The starting design was an antibody Fv modelled against the small subunit of acetolactate synthase from Xanthomonadales. Its heavy chain (HC) lay across the target's strands and neighbouring loops, and met the light chain (LC) around a histidine in one of those loops.

Target: MKHTLSLLLQNESGALVRVAGLFAARHCNIDALTVAATHDPSVSQLTLVLHGSASVLDQIVRQTRKLVDVIDVNTLSLIGDDSAPLALAAQP

Starting design: VH: QVQLVQSGAEVKKPGASVKVSCKAFGYTFTKYDIHWVRQAPGQGLEWVGWIYPRSGKTNYAQKFQGRVTMTRDTSISTAYMELSRLRSDDTAVYYCARGDSINGYLDIWGQGTMVTVSS VL: DIQMTQSPSSVSASVGDRVTIACRASESVKNYLNWYQQRPGKAPQLLIYAASTLQSGVPSRFSGSGSGTDFTLTINSLQPEDFATYYCQQTHGGTSTFGGGTKLEIK

Folding the sequences together gives this model.
């Protein structure tokens, strides 16, 4: 099952490596990663496509939110294993 | 309902300090910036700065650097702006506003807090 | 700080008219340019962000255009509720600056 995560990341030295390391430690393969700028050069927007179960995804989301560099984490809707990633901005 | 509710009007003497509060409701406080914007009577909008509630990181307009301090308490979803060494030209309505992290637009505004500085 | 020059400072128009308001930045702000409407005695309200994207609930008679240094807000077929003050705001580089405002008055 493919999952898409959207992260807002403070652009500190080593921040992306810490995110990727968290995923590697859970044996979660990143199928795709896109990094986009924001209006603030100290903040980046990441889109990650992962493969795994819903329970693994939930665990990863919880752990990613604990990282000091991570402002926000959101999941995107899935349409099956071949779903294209969708960007989702977290808006209340 | 998403809203920001600010503390009440203040009257101060020149040289004093003021601390305005801004309490957030209806959304995850740490997902958005809080900006402060002021408006002197009959004048335009002037950006003061912002704070990232999760980290406490701040960014101030050059004009206010050294006189403004922005803080927050995430346990009560509240942001604060303190302006020191007040002058009569600091008399304004002070707004807090929720800022988007991607584009920086201000989509939810508080009701404003009138701060009057008079001798 | 990036300076924002907004013009005109005021405009007088009738219901049904088309009005344009301009903002010029002292250096490129890419598309990090937002527009706000403020009625007397009220907080500003977001109209447009990222130069041209309408905020949810904003009537389609409002549109934004431009990039870099030159931006325009257009109001097609003015309505009575559109008589207010309009501000542009740049957010490039993590700081922010507002334009001086444009007061739109009934003719």
């Amino acid at each position: 099952m493919k999952h898409t995560l959207s992260l807002l990341l403070q652009n500190e030295s080593g921040a992306l490596v810490r995110v990727a390391g968290l995923f590697a430690a859970r044996h979660c393969n990143i199928d795709a990663l896109t990094v986009a700028a924001t209006h603030d050069p100290s903040v980046s927007q990441l889109t990650l496509v992962l493969h795994g179960s819903a329970s693994v995804l939930d665990q990863i989301v919880r752990q990613t939110r604990k990282l000091v560099d991570v402002i926000d984490v959101n999941t995107l809707s899935l349409i099956g294993d071949d779903s294209a990633p969708l960007a989702l901005a977290a808006q209340p | 309902q998403v809203q920001l509710v600010q503390s009440g009007a203040e009257v101060k003497k020149p040289g004093a300090s003021v601390k305005v509060s801004c309490k957030a409701f209806g959304y995850t406080f740490t997902k958005y910036d809080i900006h402060w914007v002021r408006q002197a009577p009959g004048q335009g909008l002037e950006w003061v700065g912002w704070i990232y509630p999760r980290s406490g990181k701040t960014n101030y307009a050059q004009k206010f650097q050294g006189r403004v301090t922005m803080t927050r308490d995430t346990s009560i979803s509240t942001a604060y702006m303190e302006l020191s060494r007040l002058r009569s030209d600091d008399t304004a309505v002070y707004y807090c506003a929720r800022g988007d992290s991607i584009n920086g637009y201000l989509d939810i505004w508080g009701q404003g807090t009138m701060v009057t500085v008079s001798s | 700080d990036i300076q924002m020059t907004q013009s005109p400072s005021s405009v007088s128009a009738s219901v049904g008219d088309r009005v344009t308001i301009a903002c010029r930045a002292s250096e490129s702000v890419k598309n990090y340019l937002n527009w706000y409407q403020q009625r007397p005695g009220k907080a500003p309200q977001l109209l447009i962000y990222a130069a041209s994207t309408l905020q949810s609930g904003v009537p389609s008679r409002f549109s934004g255009s431009g990039s870099g240094t030159d931006f325009t807000l257009t109001i097609n077929s003015l309505q009575p509720e559109d008589f207010a003050t309009y501000y542009c705001q740049q957010t490039h580089g993590g700081t922010s600056t507002f334009g001086g405002g444009t007061k739109l008055e009934i003719k």

All structures and binding effects described here were computed, not measured. Numbering is sequential along each chain, and residues without HC or LC belong to the target.

The backbones of HC Ile102 and LC Thr91, LC Gly93 and LC Gly94 hydrogen-bonded to His39, while LC Tyr32 rested against Thr38 and His39. HC Ile102 also lay on Leu8 and Gln45, and HC Tyr52 on Ile71. HC Lys31 formed a salt bridge with Asp72, HC Lys57 hydrogen-bonded to Ser42, and HC Arg54 bonded to the backbone of Arg65 and Val70. Each candidate was made from the running best, initially this design, and compared with it.

HC Tyr52Asp + LC Tyr32Ser was predicted to be very harmful. It removed the rings that had covered Ile71 and the Thr38–His39 segment, and the Fv could no longer be placed reliably. Lost aromatic packing is a plausible cause, though either substitution could have been responsible.

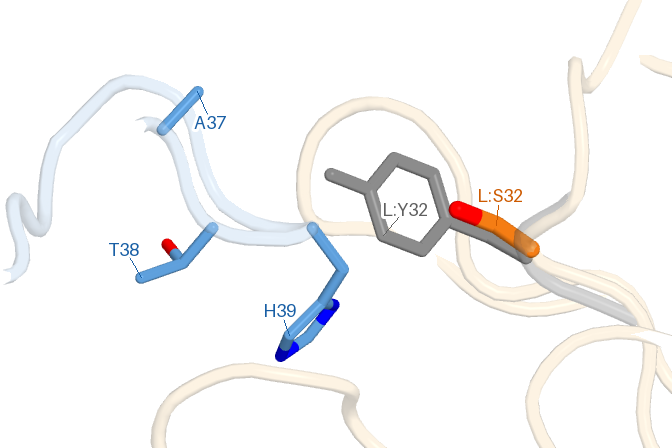
LC Tyr32Ser beside Ala37, Thr38 and His39, with the old side chain gray, the new one orange and target residues blue. These views use one predicted model apiece and draw its polar contacts as dashes; only those that persist from model to model count as bonds in the text.

With HC Arg98Trp + HC Asp107Ala, predicted affinity was far lower. Neither original residue had a steady hold on the target, so contacts do not explain this. Such residues often form a salt bridge at the base of CDR-H3, and may have supported its shape.

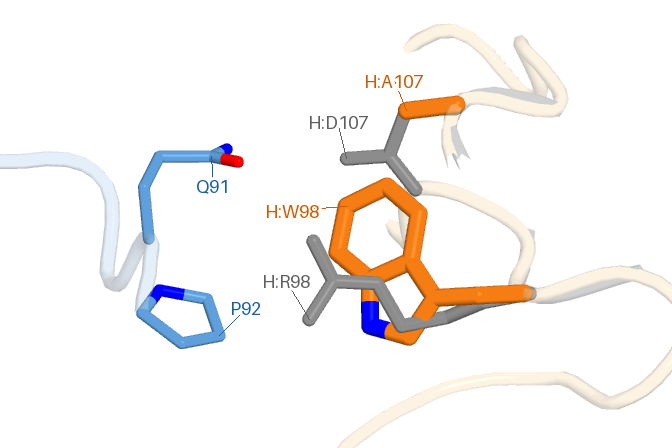
HC Arg98Trp + HC Asp107Ala, with Gln91 and Pro92.

HC Tyr27Arg + HC Gly104Glu was a poorer predicted binder. The CDR-H1 tyrosine had only grazed Pro92, and the CDR-H3 glycine His39. A glutamate near Asp40 might be repelled, but the model was too uncertain to show this.

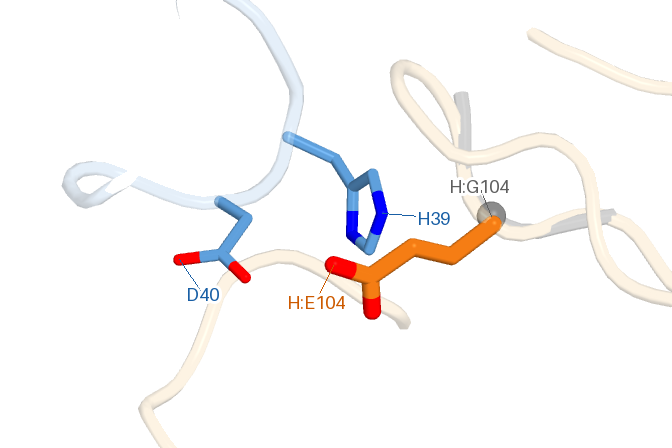
HC Gly104Glu near His39 and Asp40.

HC Asn103Asp was expected to be a much weaker binder. This CDR-H3 asparagine had made only marginal contact with His39, and the candidate found no dependable binding position. Since aspartate has nearly the same shape, the added charge or lost amide donor probably mattered.

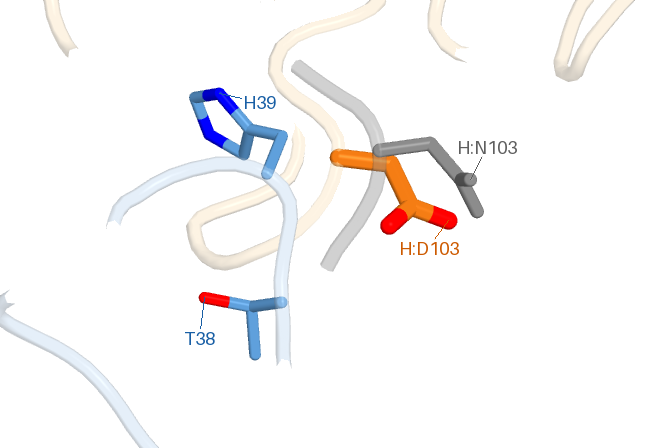
HC Asn103Asp beside Thr38 and His39.

After HC Arg54Met + HC Tyr105Ser, the modelled interface deteriorated sharply. Methionine cannot supply the hydrogen bonds that the CDR-H2 arginine gave to the backbone of Arg65 and Val70. HC Tyr105 had no lasting target contact, but may have braced CDR-H3.

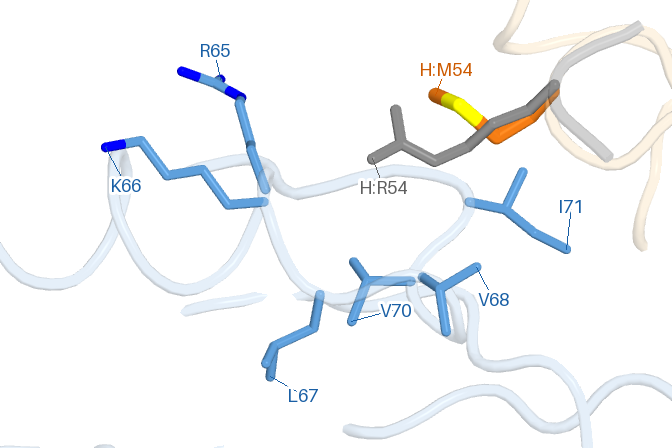
HC Arg54Met facing Arg65, Leu67 and Val70.

HC Ile102Val + HC Asn103Leu gave far lower predicted affinity. Valine offers less surface for Leu8 and Gln45, while leucine removes a polar group near His39. No trustworthy complex emerged, and the two effects could not be separated.

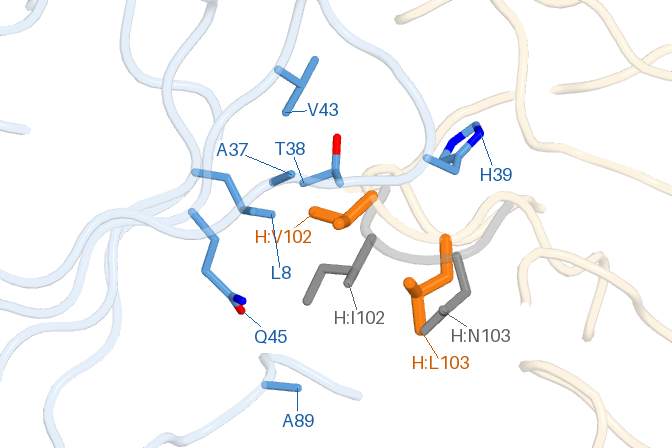
HC Ile102Val + HC Asn103Leu among Leu8, His39 and Gln45.

HC Ile102His was predicted to be strongly harmful. Isoleucine had combined packing on Leu8 and Gln45 with a backbone bond to His39. Histidine's contacts were uncertain, but a flat, polar ring presumably suited this spot less than a branched hydrocarbon.

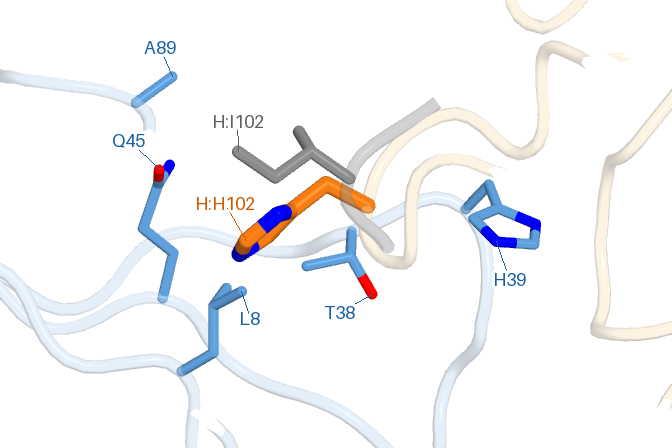
HC Ile102His with Leu8, His39 and Gln45.

HC Arg54Leu was expected to be a weaker binder. Its placement was unresolved, but leucine has no side-chain donor for the carbonyls of Arg65 and Val70. Made alone, this substitution suggests that the site favors a donor or positive charge.

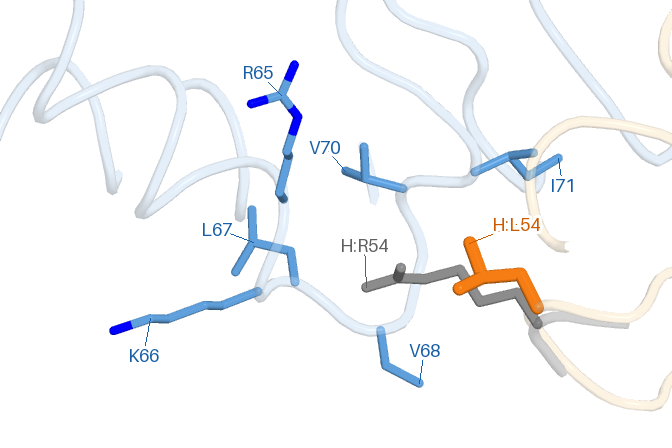
HC Arg54Leu near Arg65, Leu67 and Val70.

For HC Ile102Pro, predicted affinity was lower. Proline lacks an amide hydrogen and constrains the backbone, which could disturb both the His39 bond and the packing on Leu8. The model did not settle its new contacts.

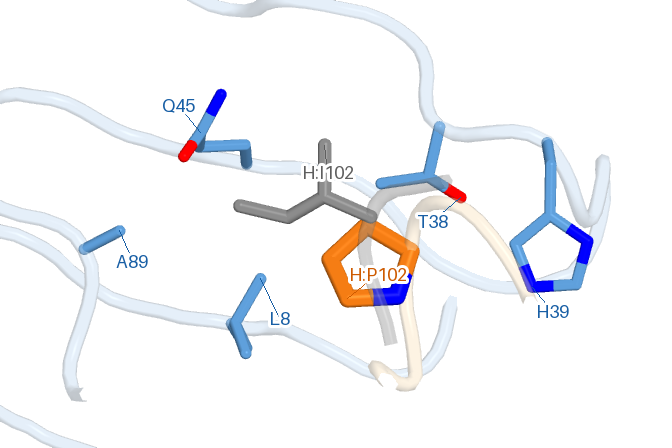
HC Ile102Pro beside Leu8, Thr38 and His39.

HC Gly26Leu + HC Ile102Leu was a much poorer predicted binder. Leucine branches differently from isoleucine and might fit Leu8 and Gln45 less well. Alternatively, replacing the glycine, which had no consistent target contact, might have strained CDR-H1.

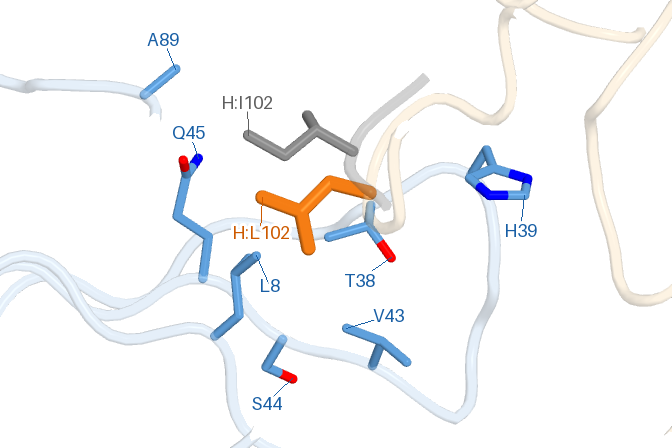
HC Ile102Leu among Leu8, His39, Val43 and Gln45.

With HC Ile102Ser + LC Thr91Asn, the modelled interface deteriorated greatly. Serine removes most of the surface that met Leu8, and the CDR-L3 threonine had leaned on His39. Either change could have unsettled the complex, and the starting design remained the running best.

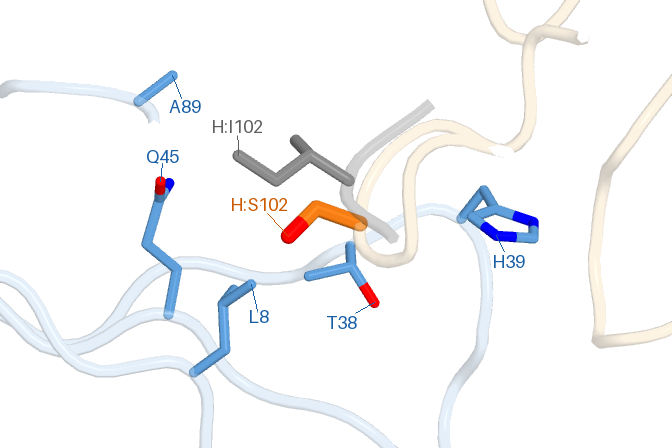
HC Ile102Ser near Leu8, His39 and Gln45.

HC Arg54Lys + HC Ser101Ile was predicted to be helpful and became the running best. Lysine kept the backbone bonds to Arg65 and Val70 and also reached the backbone of Leu67, as might suit a compact ammonium group among carbonyls. In CDR-H3, serine had merely brushed Leu8, Thr38, His39 and Val43, whereas isoleucine nestled against Leu8 and Ile71 and bonded to His39 through its backbone. Both substitutions added contacts, but neither was tried alone.

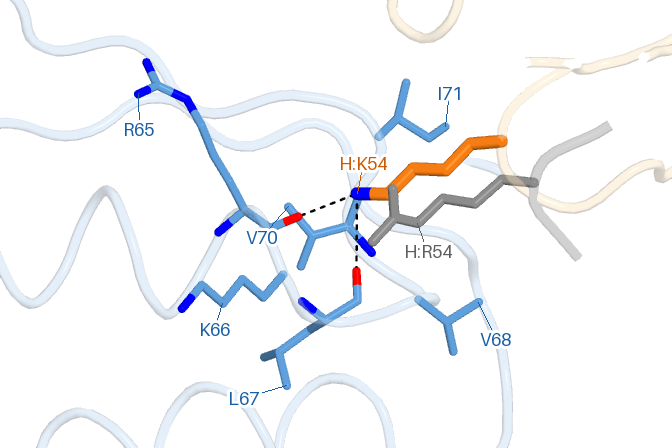
HC Arg54Lys facing Arg65, Leu67 and Val70.

HC Lys57His lowered predicted affinity. This CDR-H2 lysine had hydrogen-bonded to Ser42, and the candidate had no well-defined binding position. Histidine, shorter and mostly neutral, may have lacked the reach or charge for this polar patch.

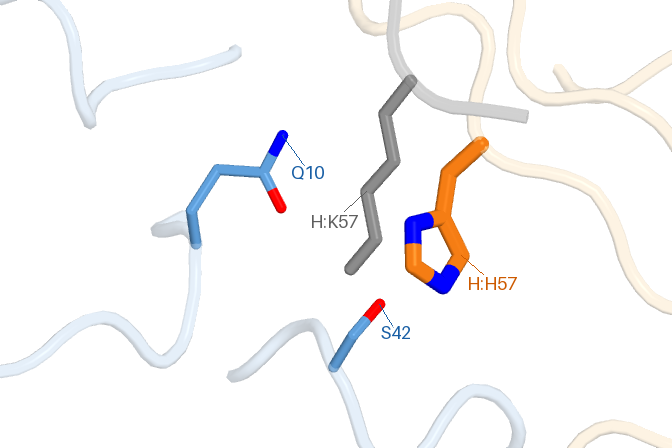
HC Lys57His with Gln10 and Ser42.

HC Ile102Thr was a poorer predicted binder. Threonine retained the Leu8 contact and the His39 backbone bond but lay against Thr38 instead of Gln45, while HC Ile101 gained contact with Val43. With the backbone bond intact, the smaller, more polar side chain was the likely cost.

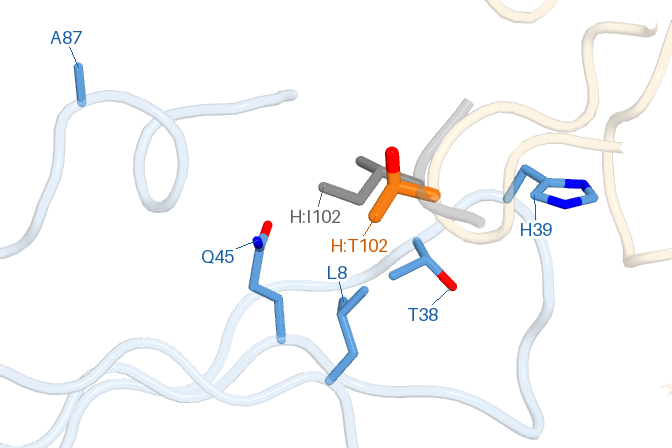
HC Ile102Thr among Leu8, Thr38, His39 and Gln45.

HC Tyr52Arg was expected to be a far stronger binder and was carried into the running best. Like the tyrosine, this CDR-H2 arginine rested on Ile71, but it also hydrogen-bonded to Gln10 and formed a salt bridge with Asp40. Its long side chain apparently preserved the packing while bringing a charged tip to polar partners that tyrosine had left unused.

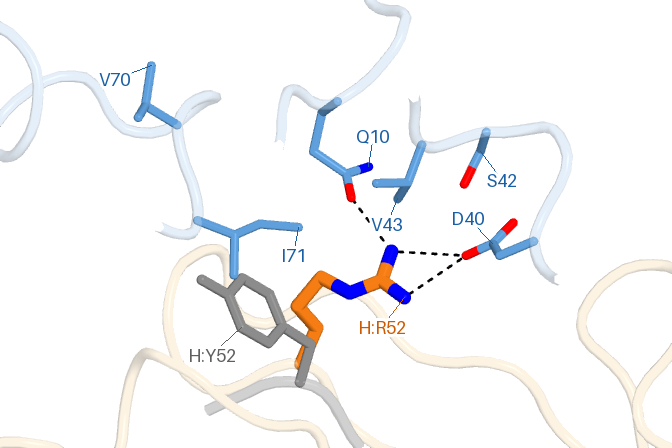
HC Tyr52Arg beside Gln10, Asp40 and Ile71.

HC Lys31Phe was predicted to be harmful. Phenylalanine in CDR-H1 still lay against Asp72 and removed a positive charge close to Arg65, but gave up the Asp72 salt bridge. Gln10 switched its hydrogen bond from HC Arg52 to HC Ser55, and HC Lys54 gained packing with Val68. The lost polar contacts seemingly outweighed these gains.

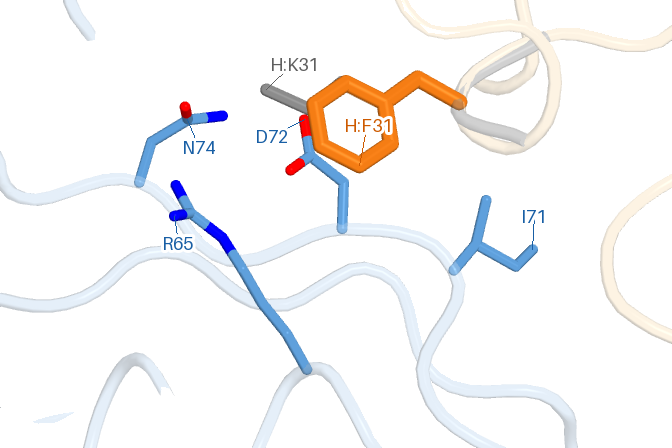
HC Lys31Phe near Arg65, Asp72 and Asn74.

With HC Arg52Pro + LC Tyr32Arg, predicted affinity was much lower. Proline only skimmed Asp40, losing the salt bridge and the contacts with Gln10 and Ile71. The new CDR-L1 arginine bonded to the backbone of Ala37 instead of Thr38, and still touched Thr38 but no longer covered His39. The Fv shifted, setting HC Trp50 against Asp40 and Pro41 and bringing HC Asp33 near the like charge of Asp40. HC Lys54 lost its bonds to Arg65 and Leu67, and LC Gly93 its bond to His39. Neither substitution could be singled out as the cause.

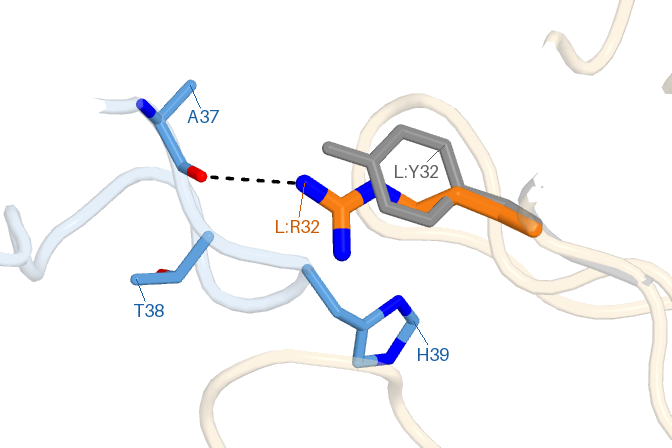
LC Tyr32Arg beside Ala37, Thr38 and His39.

The best design overall carried HC Tyr52Arg + HC Arg54Lys + HC Ser101Ile. It was a far better predicted binder than the start, with an interface modelled at moderate confidence.

Final design: VH: QVQLVQSGAEVKKPGASVKVSCKAFGYTFTKYDIHWVRQAPGQGLEWVGWIRPKSGKTNYAQKFQGRVTMTRDTSISTAYMELSRLRSDDTAVYYCARGDIINGYLDIWGQGTMVTVSS VL: DIQMTQSPSSVSASVGDRVTIACRASESVKNYLNWYQQRPGKAPQLLIYAASTLQSGVPSRFSGSGSGTDFTLTINSLQPEDFATYYCQQTHGGTSTFGGGTKLEIK

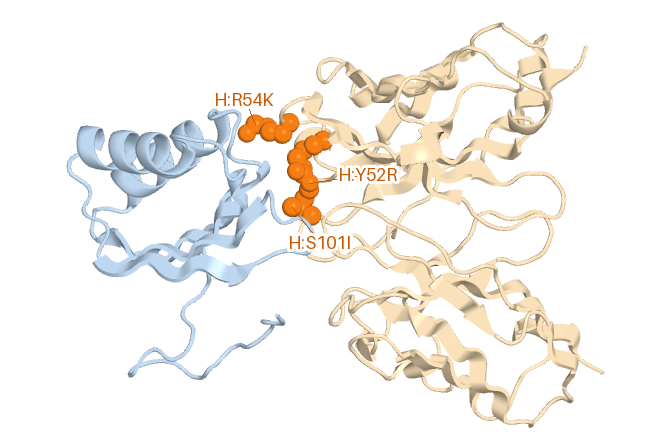
The final complex, with the target pale blue, the binder pale orange and side chains that differ from the start as orange spheres.

The predictions favored a binder that surrounds His39 with backbone hydrogen bonds from CDR-H3 and CDR-L3, with LC Tyr32 and LC Thr91 packed alongside. Over Leu8 and Gln45 they preferred HC Ile102 to histidine, proline or threonine; valine, leucine and serine also fared poorly, though only tried in pairs. HC Ile101 extended the nonpolar contact to Ile71, sharing its credit with HC Lys54.

Around this centre, they favored long, positively charged side chains: HC Arg52 for Asp40 and Gln10, the clearest individual gain; HC Lys54 for the carbonyls of Arg65, Leu67 and Val70; HC Lys31 for Asp72; and HC Lys57, which paired with Glu12 in the final model. They argued against nonpolar replacements at HC 31 and HC 54, an acid at HC 103 and, more tentatively, disturbing HC Arg98 and HC Asp107 at the base of CDR-H3.